Antibody Fv mutations against glycine cleavage system H protein

The target was glycine cleavage system H protein from Bacillota: MAVEQPQQWRVPEDRRYDDRHQWYLLIGSTVTVGITDYTQDTAGDILYLSVPRVGARIQAGEPMGSVESGKWVGQIYAPFDGVVVDANPRVEEDPQLLNRDPYGAGWICKIRPNRSEDVHRLLSPREYQALLLSLAAGSAH

The starting Fv, with heavy (HC) and light (LC) chains each numbered sequentially: VH: QVQLVQSGAEVKKPGASVKVSCKAFGYTFTRYLMHWVRQAPGQGLEWVGWIFFSSGITRYAQKFQGRVTMTRDTSISTAYMELSRLRSDDTAVYYCARRGRGPSARALAYWGQGTMVTVSS VL: DIQMTQSPSSVSASVGDRVTIACQASQSIQYYLNWYQQRPGKAPQLLIYKADNLQSGVPSRFSGSGSGTDFTLTINSLQPEDFATYYCQQSLRLAATFGGGTKLEIK

Predicted starting complex, target first:
């Protein structure tokens, strides 16, 4: 079985993740959302993104924004029902912040979930790391 | 202070090619895309494509695939649009345009003066 | 591709009038709609971004509204300099598309 060398994608321990390669940081009642190091690395230079408007209601699984690179267009999905309470003005001005600092200055929006316990159903850092390893093993086909 | 200055008017015969230039001033050229938009006489605005100056990656409207090539020269902060196999319905003013800053970053806030390209036999 | 439809294609009005121009998208573009003003012989100028935000230097007699698929540009108390062609443009996608334009003519 030939295994490609997995890329070393950072997975911070202080937040949660999903299988769409988004990260979620809970502080108080507010969840900050962004894309992972895996997404920014595989997408290449990010040229454009749409962010949700503050005050927008979101439903789990629905698109709430998009990310465009030269070779890829992806959706940003809502992880659970909630309301957008903040949107990062810097990433519309400088989309490559998502490449340079996906876990910090490259945050996309902040949401208040309808049910705060829904955050705990997201992937832990360890579970997300396992997902990334399974993708590398799967690509050996 | 952002300014886009385009090359002068061109008259071409059908089947020829034209290359329009757009020189950028007043900003870090490589951090931005340049859009190209055309307008036939008496008609509306039509998006042609964009180029990202840092990498040279391009995207073209499907209508122009195979006939348009967008390039850039980062050393002189200049974008180019070349349209080949010209037809009379390619007669138009061709504009370069760049997005705005801050909250207007998704809008085309800066436009060149336009370059008239006339295709006639 | 997202299609943008403007109506009317032209309108005649007098100085001081209130004019409303409509723009409709073929699918939801949320609030990602921009409006441009183009005076004869000039390049387009950004007027409104994100549906209802005035660009710096644009007079308050201009306003935008709408979300989803239906958008409106309103000009209150027309001035002589407002006789121009107006275009909407979706910015949900980087590959822009424009409406067909609305020519505002003096009556």
């Amino acid at each position: 079985m030939a295994v490609e060398q997995p890329q070393q994608w950072r997975v911070p321990e202080d937040r949660r993740y999903d299988d769409r390669h988004q990260w979620y940081l809970l502080i108080g009642s507010t969840v900050t959302v962004g894309i992972t190091d895996y997404t920014q690395d595989t997408a290449g230079d990010i040229l454009y993104l749409s962010v949700p408007r503050v005050g927008a209601r979101i439903q789990a699984g629905e698109p709430m924004g998009s990310v465009e690179s030269g070779k890829w267009v992806g959706q940003i999905y809502a992880p659970f029902d909630g309301v957008v309470v903040d949107a990062n003005p810097r990433v519309e001005e400088d989309p490559q912040l998502l490449n340079r600092d996906p876990y910090g200055a490259g945050w996309i929006c902040k949401i208040r979930p309808n049910r705060s316990e829904d955050v705990h159903r997201l992937l832990s850092p360890r579970e997300y790391q396992a997902l990334l390893l399974s993708l590398a093993a799967g690509s050996a086909h | 202070q952002v300014q886009l200055v385009q090359s002068g008017a061109e008259v071409k015969k059908p089947g020829a090619s034209v290359k329009v230039s757009c020189k950028a001033f007043g900003y870090t050229f490589t951090r931005y895309l340049m859009h190209w938009v055309r307008q036939a006489p008496g008609q509306g605005l039509e998006w042609v494509g964009w180029i990202f100056f840092s990498s040279g990656i391009t995207r073209y409207a499907q209508k122009f695939q195979g006939r348009v090539t967008m390039t850039r020269d980062t050393s002189i902060s200049t974008a180019y649009m070349e349209l080949s196999r010209l037809r009379s319905d390619d007669t138009a003013v061709y504009y370069c345009a760049r997005r705005g800053r801050g909250p207007s970053a998704r809008a085309l806030a800066y436009w060149g003066q336009g370059t008239m390209v006339t295709v006639s036999s | 591709d997202i299609q943008m439809t403007q109506s009317p294609s032209s309108v005649s009005a007098s100085v001081g009038d209130r004019v409303t121009i409509a723009c409709q998208a073929s699918q939801s573009i949320q609030y990602y709609l921009n409006w441009y003003q183009q005076r004869p012989g000039k390049a387009p100028q950004l007027l409104i971004y994100k549906a209802d935000n005035l660009q710096s230097g644009v007079p308050s007699r201009f306003s935008g509204s709408g979300s989803g698929t239906d958008f409106t540009l309103t000009i209150n108390s027309l001035q002589p300099e407002d006789f121009a062609t107006y275009y909407c443009q979706q910015s949900l996608r980087l590959a822009a598309t424009f409406g067909g334009g609305t020519k505002l003519e003096i009556k």

All structures and binding effects were computed, and none was tested by experiment.

Candidate 1 combined HC Phe52→Tyr/LC Gln30→Ser. Phe52, in CDR-H2, rested against target Leu47, while Gln30, in CDR-L1, had no lasting contact. The pair was predicted to boost binding and became the parent. Tyr52 kept the Leu47 contact and added a hydrogen bond to target Gln96, although HC Arg31 lost its salt bridge to target Asp94. The new hydroxyl was a plausible contributor, but neither mutation was tried alone.

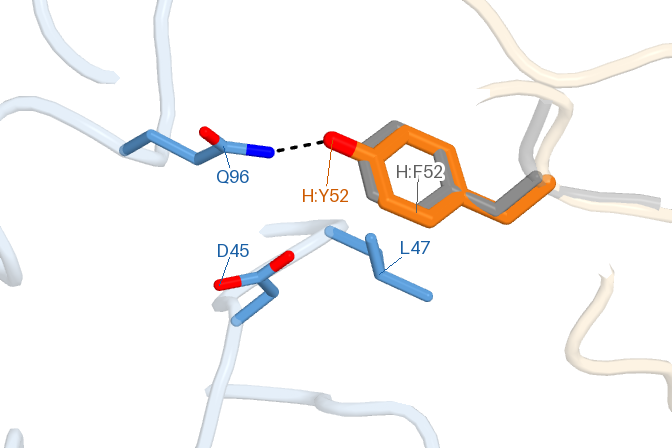
HC Phe52→Tyr, with the old side chain gray, the new one orange, and target Asp45, Leu47 and Gln96 blue. Here and below, any dashes link polar atoms that lie close in one sampled model; a bond that most other predictions lack is treated as absent in the text.

Candidate 2 carried LC Tyr32→Phe/Lys50→Tyr. Tyr32, in CDR-L1, touched target Ser50 and hydrogen-bonded to the Val51 backbone; Lys50, in CDR-L2, formed a salt bridge with target Glu92. Computed binding went down sharply, and the parent stayed. Phe32 lay against target Ser50, Val51, Met64 and Gly65, and Tyr50 engaged Val51 and Arg53. These contacts apparently could not make up for removing a hydroxyl and a complementary charge.

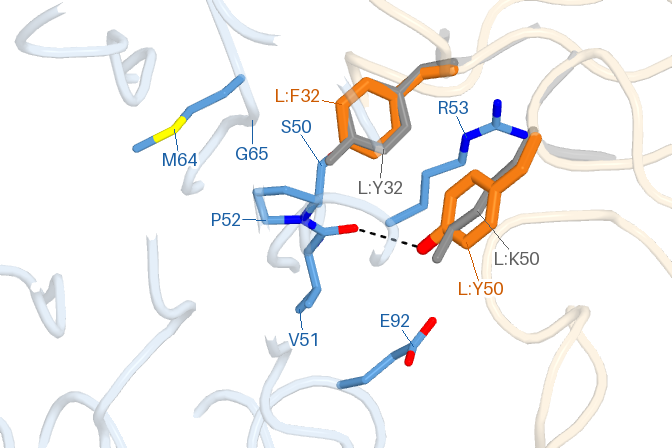
LC Tyr32→Phe/Lys50→Tyr near target Ser50, Val51, Arg53 and Glu92, with the old binder overlaid on the new pose.

Candidate 3 was LC Tyr31→Asp/Tyr32→Phe. Tyr31 leaned on target Arg53, next to the contacts of Tyr32 with target Ser50 and Val51. The modelled interaction got much weaker, so both were dropped. Asp31 gained a salt bridge to Arg53, and Phe32 again traded its hydrogen bond for wider packing. The shared phenylalanine suggested that position 32 preferred a polar ring, though losing the ring at 31 could also have mattered.

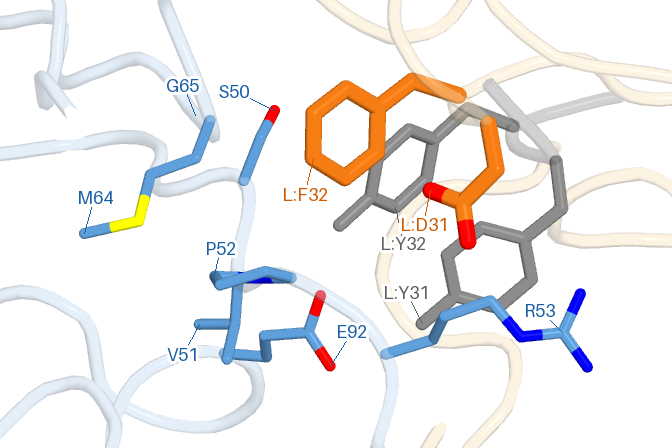
LC Tyr31→Asp/Tyr32→Phe with target Ser50, Val51, Arg53, Met64 and Gly65.

Candidate 4 introduced HC Ser55→Asn at a CDR-H2 position with no stable target contact. Predicted binding was essentially unchanged, and the parent was kept. Asn55 only grazed target Asp45, probably too peripheral a contact to matter.

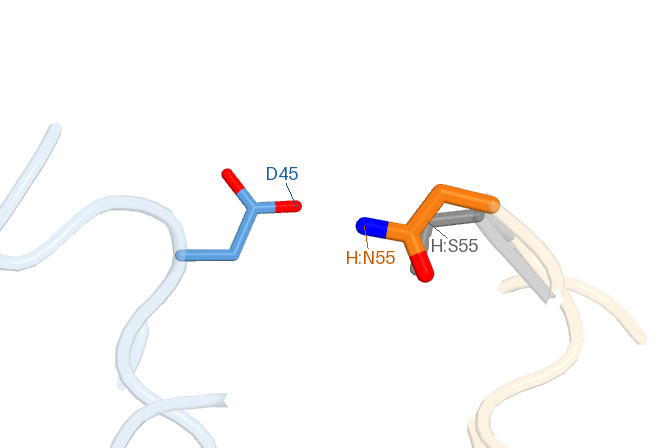
HC Ser55→Asn beside target Asp45.

Candidate 5 made HC Arg106→Phe in CDR-H3. The arginine lay against target Tyr48, Ser50 and Glu92 and hydrogen-bonded to Tyr48, Ser50 and the Leu49 backbone. The mutation was expected to hurt binding badly and was discarded. Phe106 could not be placed reliably, so its contacts were unknown. A rigid, uncharged ring with no hydrogen-bond donor likely suited this polar site poorly.

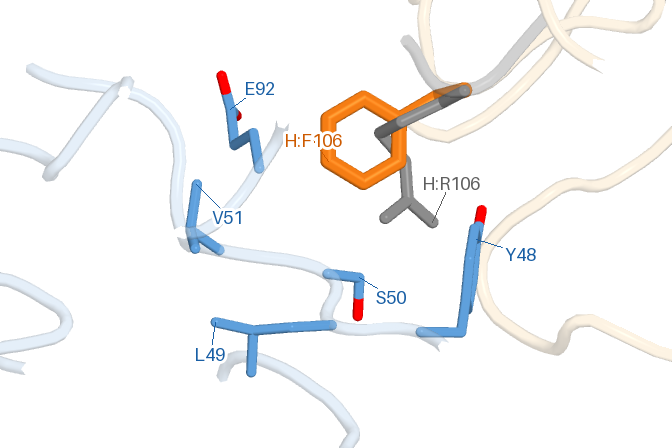
HC Arg106→Phe with target Tyr48, Leu49, Ser50 and Glu92.

Candidate 6 tested LC Tyr32→His, replacing the ring that met target Ser50 and bonded to the Val51 backbone. Computed binding went up, making this the parent. His32 kept only the Ser50 contact, while LC Tyr31 took up a bond to the target Val51 backbone and reached Pro52. HC Ala105 also met target Glu93, but HC Arg106 lost its bonds to target Leu49 and Ser50. The smaller polar ring may have let its neighbours settle, although these mixed changes gave no clear explanation.

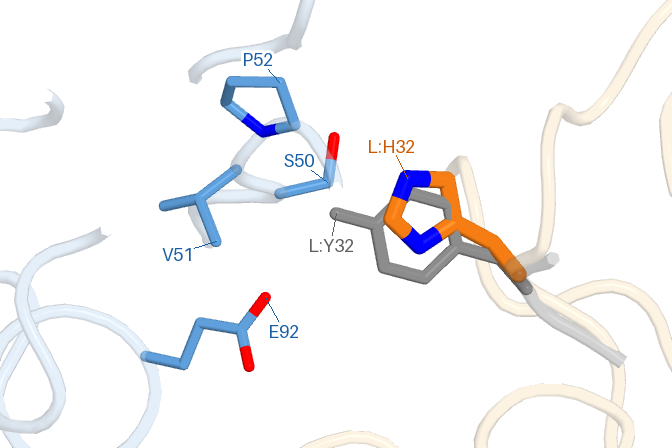
LC Tyr32→His among target Ser50, Val51, Pro52 and Glu92.

Candidate 7 paired HC Arg106→Lys/LC Leu94→Met. Arg106 now touched target Tyr48 and Ser50 and formed a salt bridge with Glu92. Leu94, in CDR-L3, sat on target Tyr48 and bonded through its backbone to Glu68. The modelled interaction got stronger, and both mutations entered the parent. Lys106 kept the salt bridge and restored hydrogen bonds to target Ser50 and the Leu49 backbone. Met94 extended its packing to target Leu47 and Glu68, and LC His32 bonded to the target Val51 backbone, though HC Tyr52 lost its bond to Gln96. A compact charged tip and a longer, flexible hydrophobic chain may each have fitted more closely.

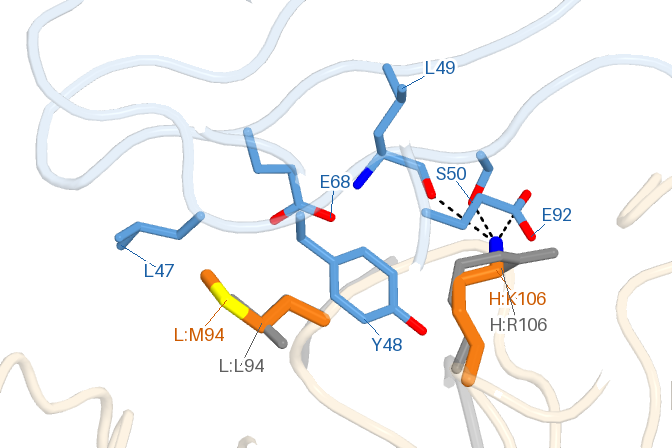
HC Arg106→Lys/LC Leu94→Met with target Leu47 through Ser50, Glu68 and Glu92.

Candidate 8 carried LC Tyr31→Phe/Arg93→Lys. Tyr31 covered target Pro52 and Arg53 and bonded to the Val51 backbone; Arg93, in CDR-L3, touched target Val73 and formed a salt bridge with Glu68. Computed binding held level, and the parent stayed. Phe31 preserved the packing without the hydrogen bond, while Lys93 made only glancing contacts. Neither the hydroxyl nor a fixed salt bridge seemed essential when the ring and positive charge remained.

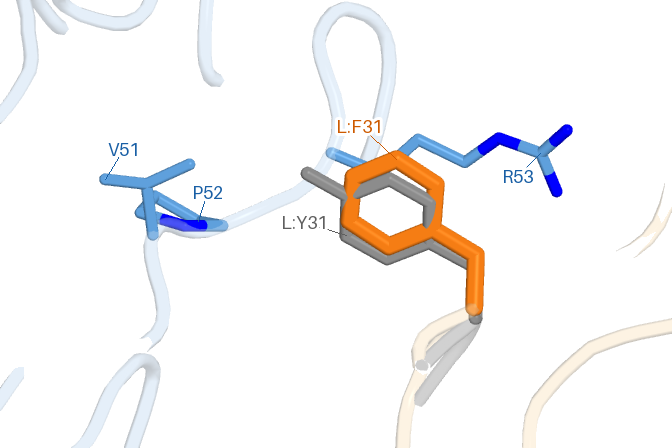
LC Tyr31→Phe beside target Val51, Pro52 and Arg53.

Candidate 9 was HC Lys106→Arg/LC Arg93→Val. Lys106 bonded to target Leu49, Ser50 and Glu92, and Arg93 engaged target Glu68 and Val73. The pair was predicted to diminish binding and was set aside. Arg106 retained the Glu92 salt bridge but neither hydrogen bond, and the short, neutral Val93 scarcely reached the target. Either loss could have been responsible.

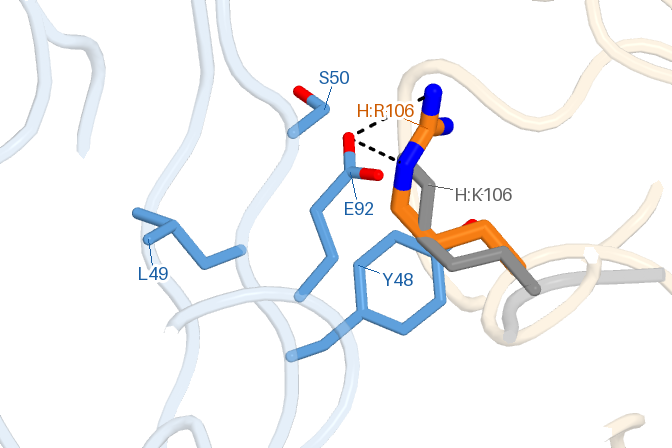
HC Lys106→Arg with target Tyr48, Leu49, Ser50 and Glu92.

Candidate 10 exchanged two rings, HC Tyr52→His/LC Tyr31→Trp. Tyr52 only brushed target Gln96 in this parent, whereas Tyr31 contacted target Val51, Pro52 and Arg53. The modelled interaction got weaker, and neither was kept. His52 rested on target Leu47, and Trp31 retained only Arg53. The bulky indole may have fitted poorly beside Pro52, but its effect could not be separated from that of the histidine.

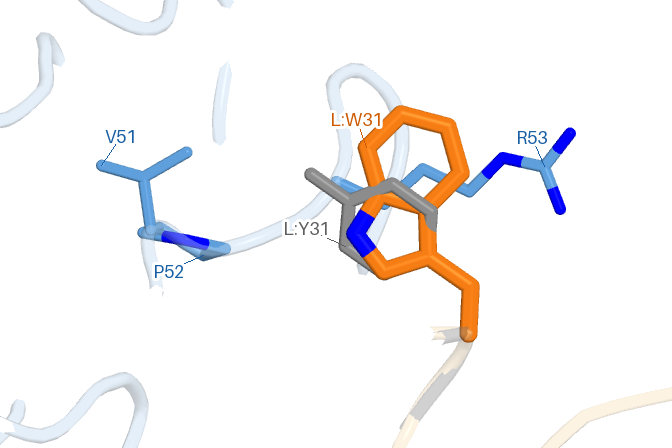
LC Tyr31→Trp near target Val51, Pro52 and Arg53.

Candidate 11 combined HC Lys106→Arg/LC Met94→Ile. Lys106 had its polar links to target Leu49, Ser50 and Glu92, and Met94 spanned target Leu47, Tyr48 and Glu68. Computed binding went down, leaving the parent in place. Arg106 again lacked the bonds to Leu49 and Ser50, and the shorter, branched Ile94 missed Leu47. This second setback with arginine pointed toward a preference for lysine, although neither comparison isolated it.

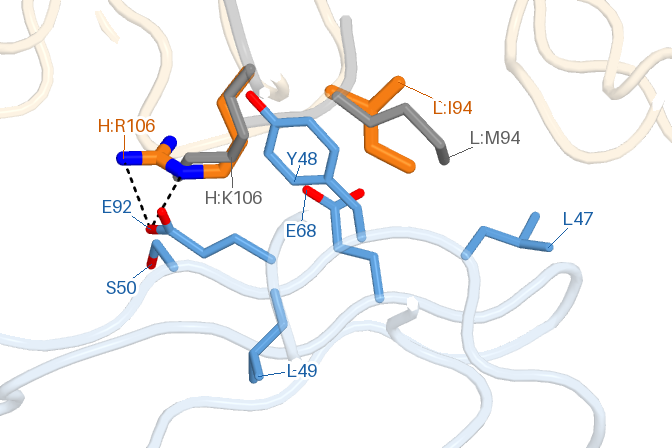
HC Lys106→Arg/LC Met94→Ile with target Leu47 through Ser50, Glu68 and Glu92.

Candidate 12 made LC Arg93→Pro, removing the side chain that met target Glu68 and Val73. This was expected to hurt binding and was not adopted. Pro93 only skimmed target Tyr48 and Glu68, and neighbouring LC Leu92 lost its backbone hydrogen bond to target Ser66. Because lysine had been tolerated with little contact, the likelier causes were the missing positive charge or proline's constraint on the loop backbone.

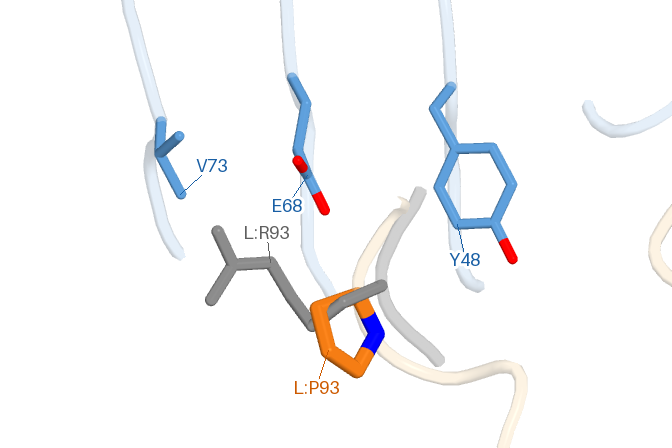
LC Arg93→Pro beside target Tyr48, Glu68 and Val73.

Candidate 13 introduced HC Arg101→Lys in CDR-H3, where arginine made marginal contact with target Glu93. The modelled interaction stayed about the same, so the parent was retained. Lys101 was equally loosely engaged, consistent with a charge-preserving swap at the edge of the interface.

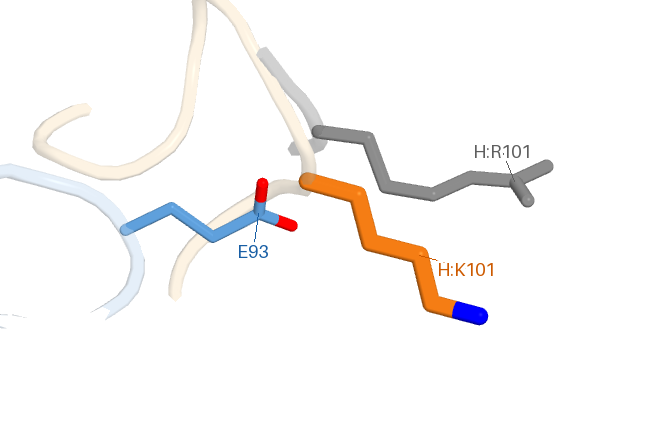
HC Arg101→Lys near target Glu93.

Candidate 14 tested LC Asp52→Glu in CDR-L2, where aspartate formed a salt bridge with target Arg53. No clear change in binding was predicted, and aspartate stayed. Glu52 maintained the bridge, although LC Tyr31 lost its bond to target Val51 and LC Arg93 left target Val73. The flexible Arg53 side chain could probably accommodate either acid.

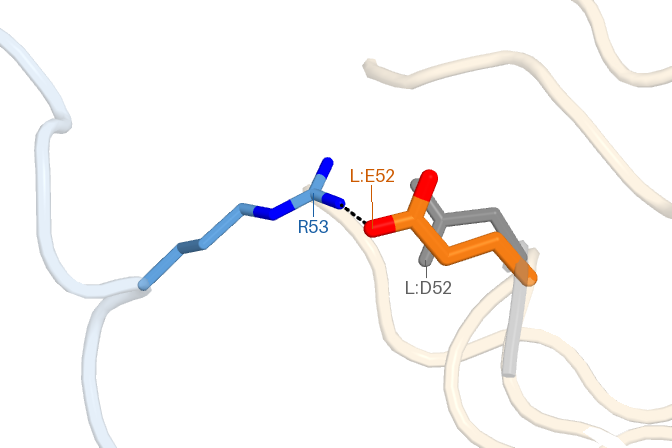
LC Asp52→Glu beside target Arg53.

Candidate 15 paired HC Leu33→Ile/LC His32→Tyr. Leu33, in CDR-H1, touched target Tyr48, and His32 engaged target Ser50 and the Val51 backbone. Computed binding hardly moved, and the parent stood. Ile33 only brushed target Leu47. Tyr32 kept the histidine's contacts and added a hydrogen bond to target Glu92, while HC Lys106 lost its salt bridge to that residue. Gains and losses may have cancelled, or the earlier advantage of histidine may have depended on its surroundings.

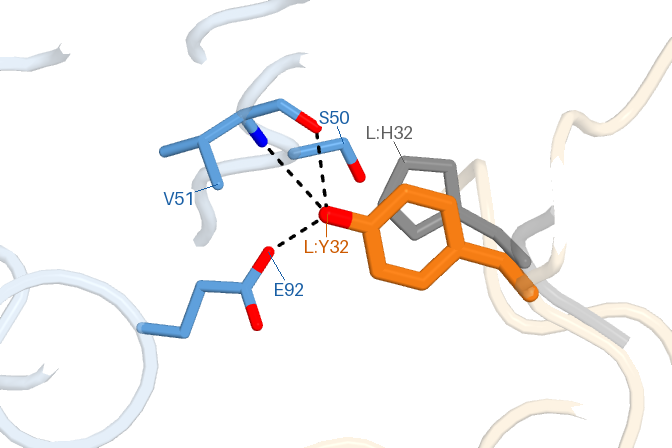
LC His32→Tyr with target Ser50, Val51 and Glu92.

Candidate 16 carried HC Ile57→Gln/LC Ala51→Asp. Ile57, in CDR-H2, lay against target Leu47, and Ala51, in CDR-L2, just reached target Arg53. The mutations were predicted to diminish binding and were dropped. Asp51 formed a salt bridge with Arg53, but Gln57 merely grazed target Leu47, Gly70 and Lys71. Lost hydrophobic packing may have outweighed an extra acid for an arginine already paired with LC Asp52.

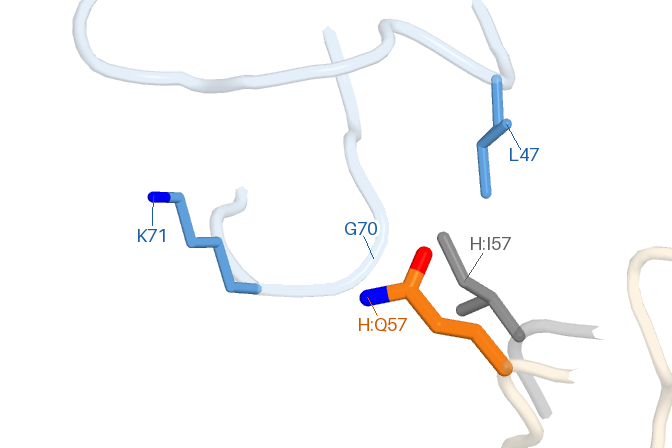
HC Ile57→Gln near target Leu47, Gly70 and Lys71, with the old binder overlaid on the new pose.

Candidate 17 was HC Trp50→Phe/LC Tyr31→Phe. Trp50, in CDR-H2, touched target Leu47, and Tyr31 contacted target Val51, Pro52 and Arg53. Predicted binding remained similar, and neither was carried forward. Phe50 had no consistent contact, while Phe31 again kept Pro52 and Arg53. Continued packing by HC Ile57 and LC Met94 against Leu47 perhaps made the large ring dispensable.

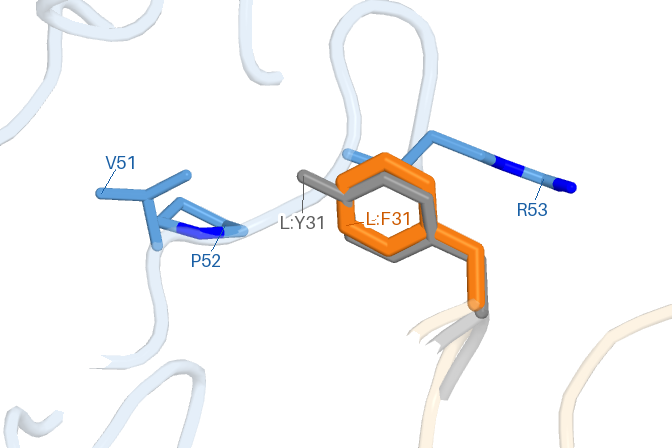
LC Tyr31→Phe with target Val51, Pro52 and Arg53.

The best design was candidate 7, carrying HC Phe52→Tyr/Arg106→Lys and LC Gln30→Ser/Tyr32→His/Leu94→Met. Its predicted binding was far better than that of the starting Fv, and its interface was modelled with confidence.

Its sequence was: VH: QVQLVQSGAEVKKPGASVKVSCKAFGYTFTRYLMHWVRQAPGQGLEWVGWIYFSSGITRYAQKFQGRVTMTRDTSISTAYMELSRLRSDDTAVYYCARRGRGPSAKALAYWGQGTMVTVSS VL: DIQMTQSPSSVSASVGDRVTIACQASQSISYHLNWYQQRPGKAPQLLIYKADNLQSGVPSRFSGSGSGTDFTLTINSLQPEDFATYYCQQSLRMAATFGGGTKLEIK

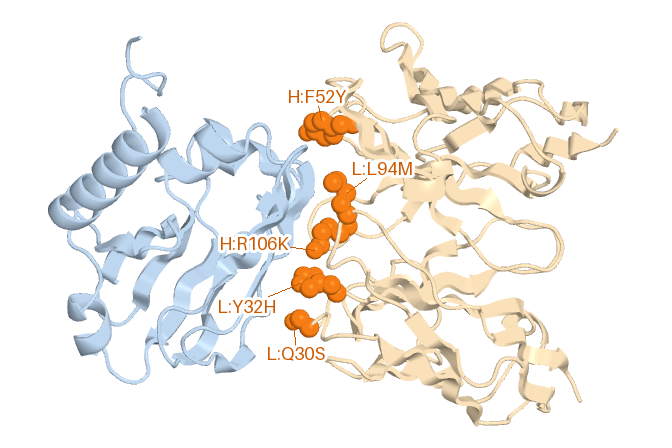
The whole final complex, with the target pale blue, the binder pale orange, and side chains that differ from the start as orange spheres.

Overall, the predictions favored a binder that followed target Leu47 through Arg53 and brought positive charge to the nearby glutamates. At HC 106 they favored lysine, which joined target Glu92, Ser50 and the Leu49 backbone. HC Arg99 and LC Lys50 also engaged the acidic patch around Glu92, and the backbone of LC Ser91 and Leu92 bonded to target Tyr48, Ser50 and Ser66. The preferred side chains were a polar ring at LC 32, tyrosine or phenylalanine at LC 31, either acid at LC 52, and a basic residue at LC 93. Hydrophobic HC Ile57 and LC Met94 covered target Leu47.

The clearest things to avoid were phenylalanine at HC 106 and proline at LC 93, each tested alone. Paired mutations also argued, less directly, against phenylalanine at LC 32, aspartate or tryptophan at LC 31, removing the charge at LC 50, and thinning the packing at HC 57 or LC 94. Extra salt bridges to target Arg53 did not rescue predicted binding in candidates that gave up other contacts.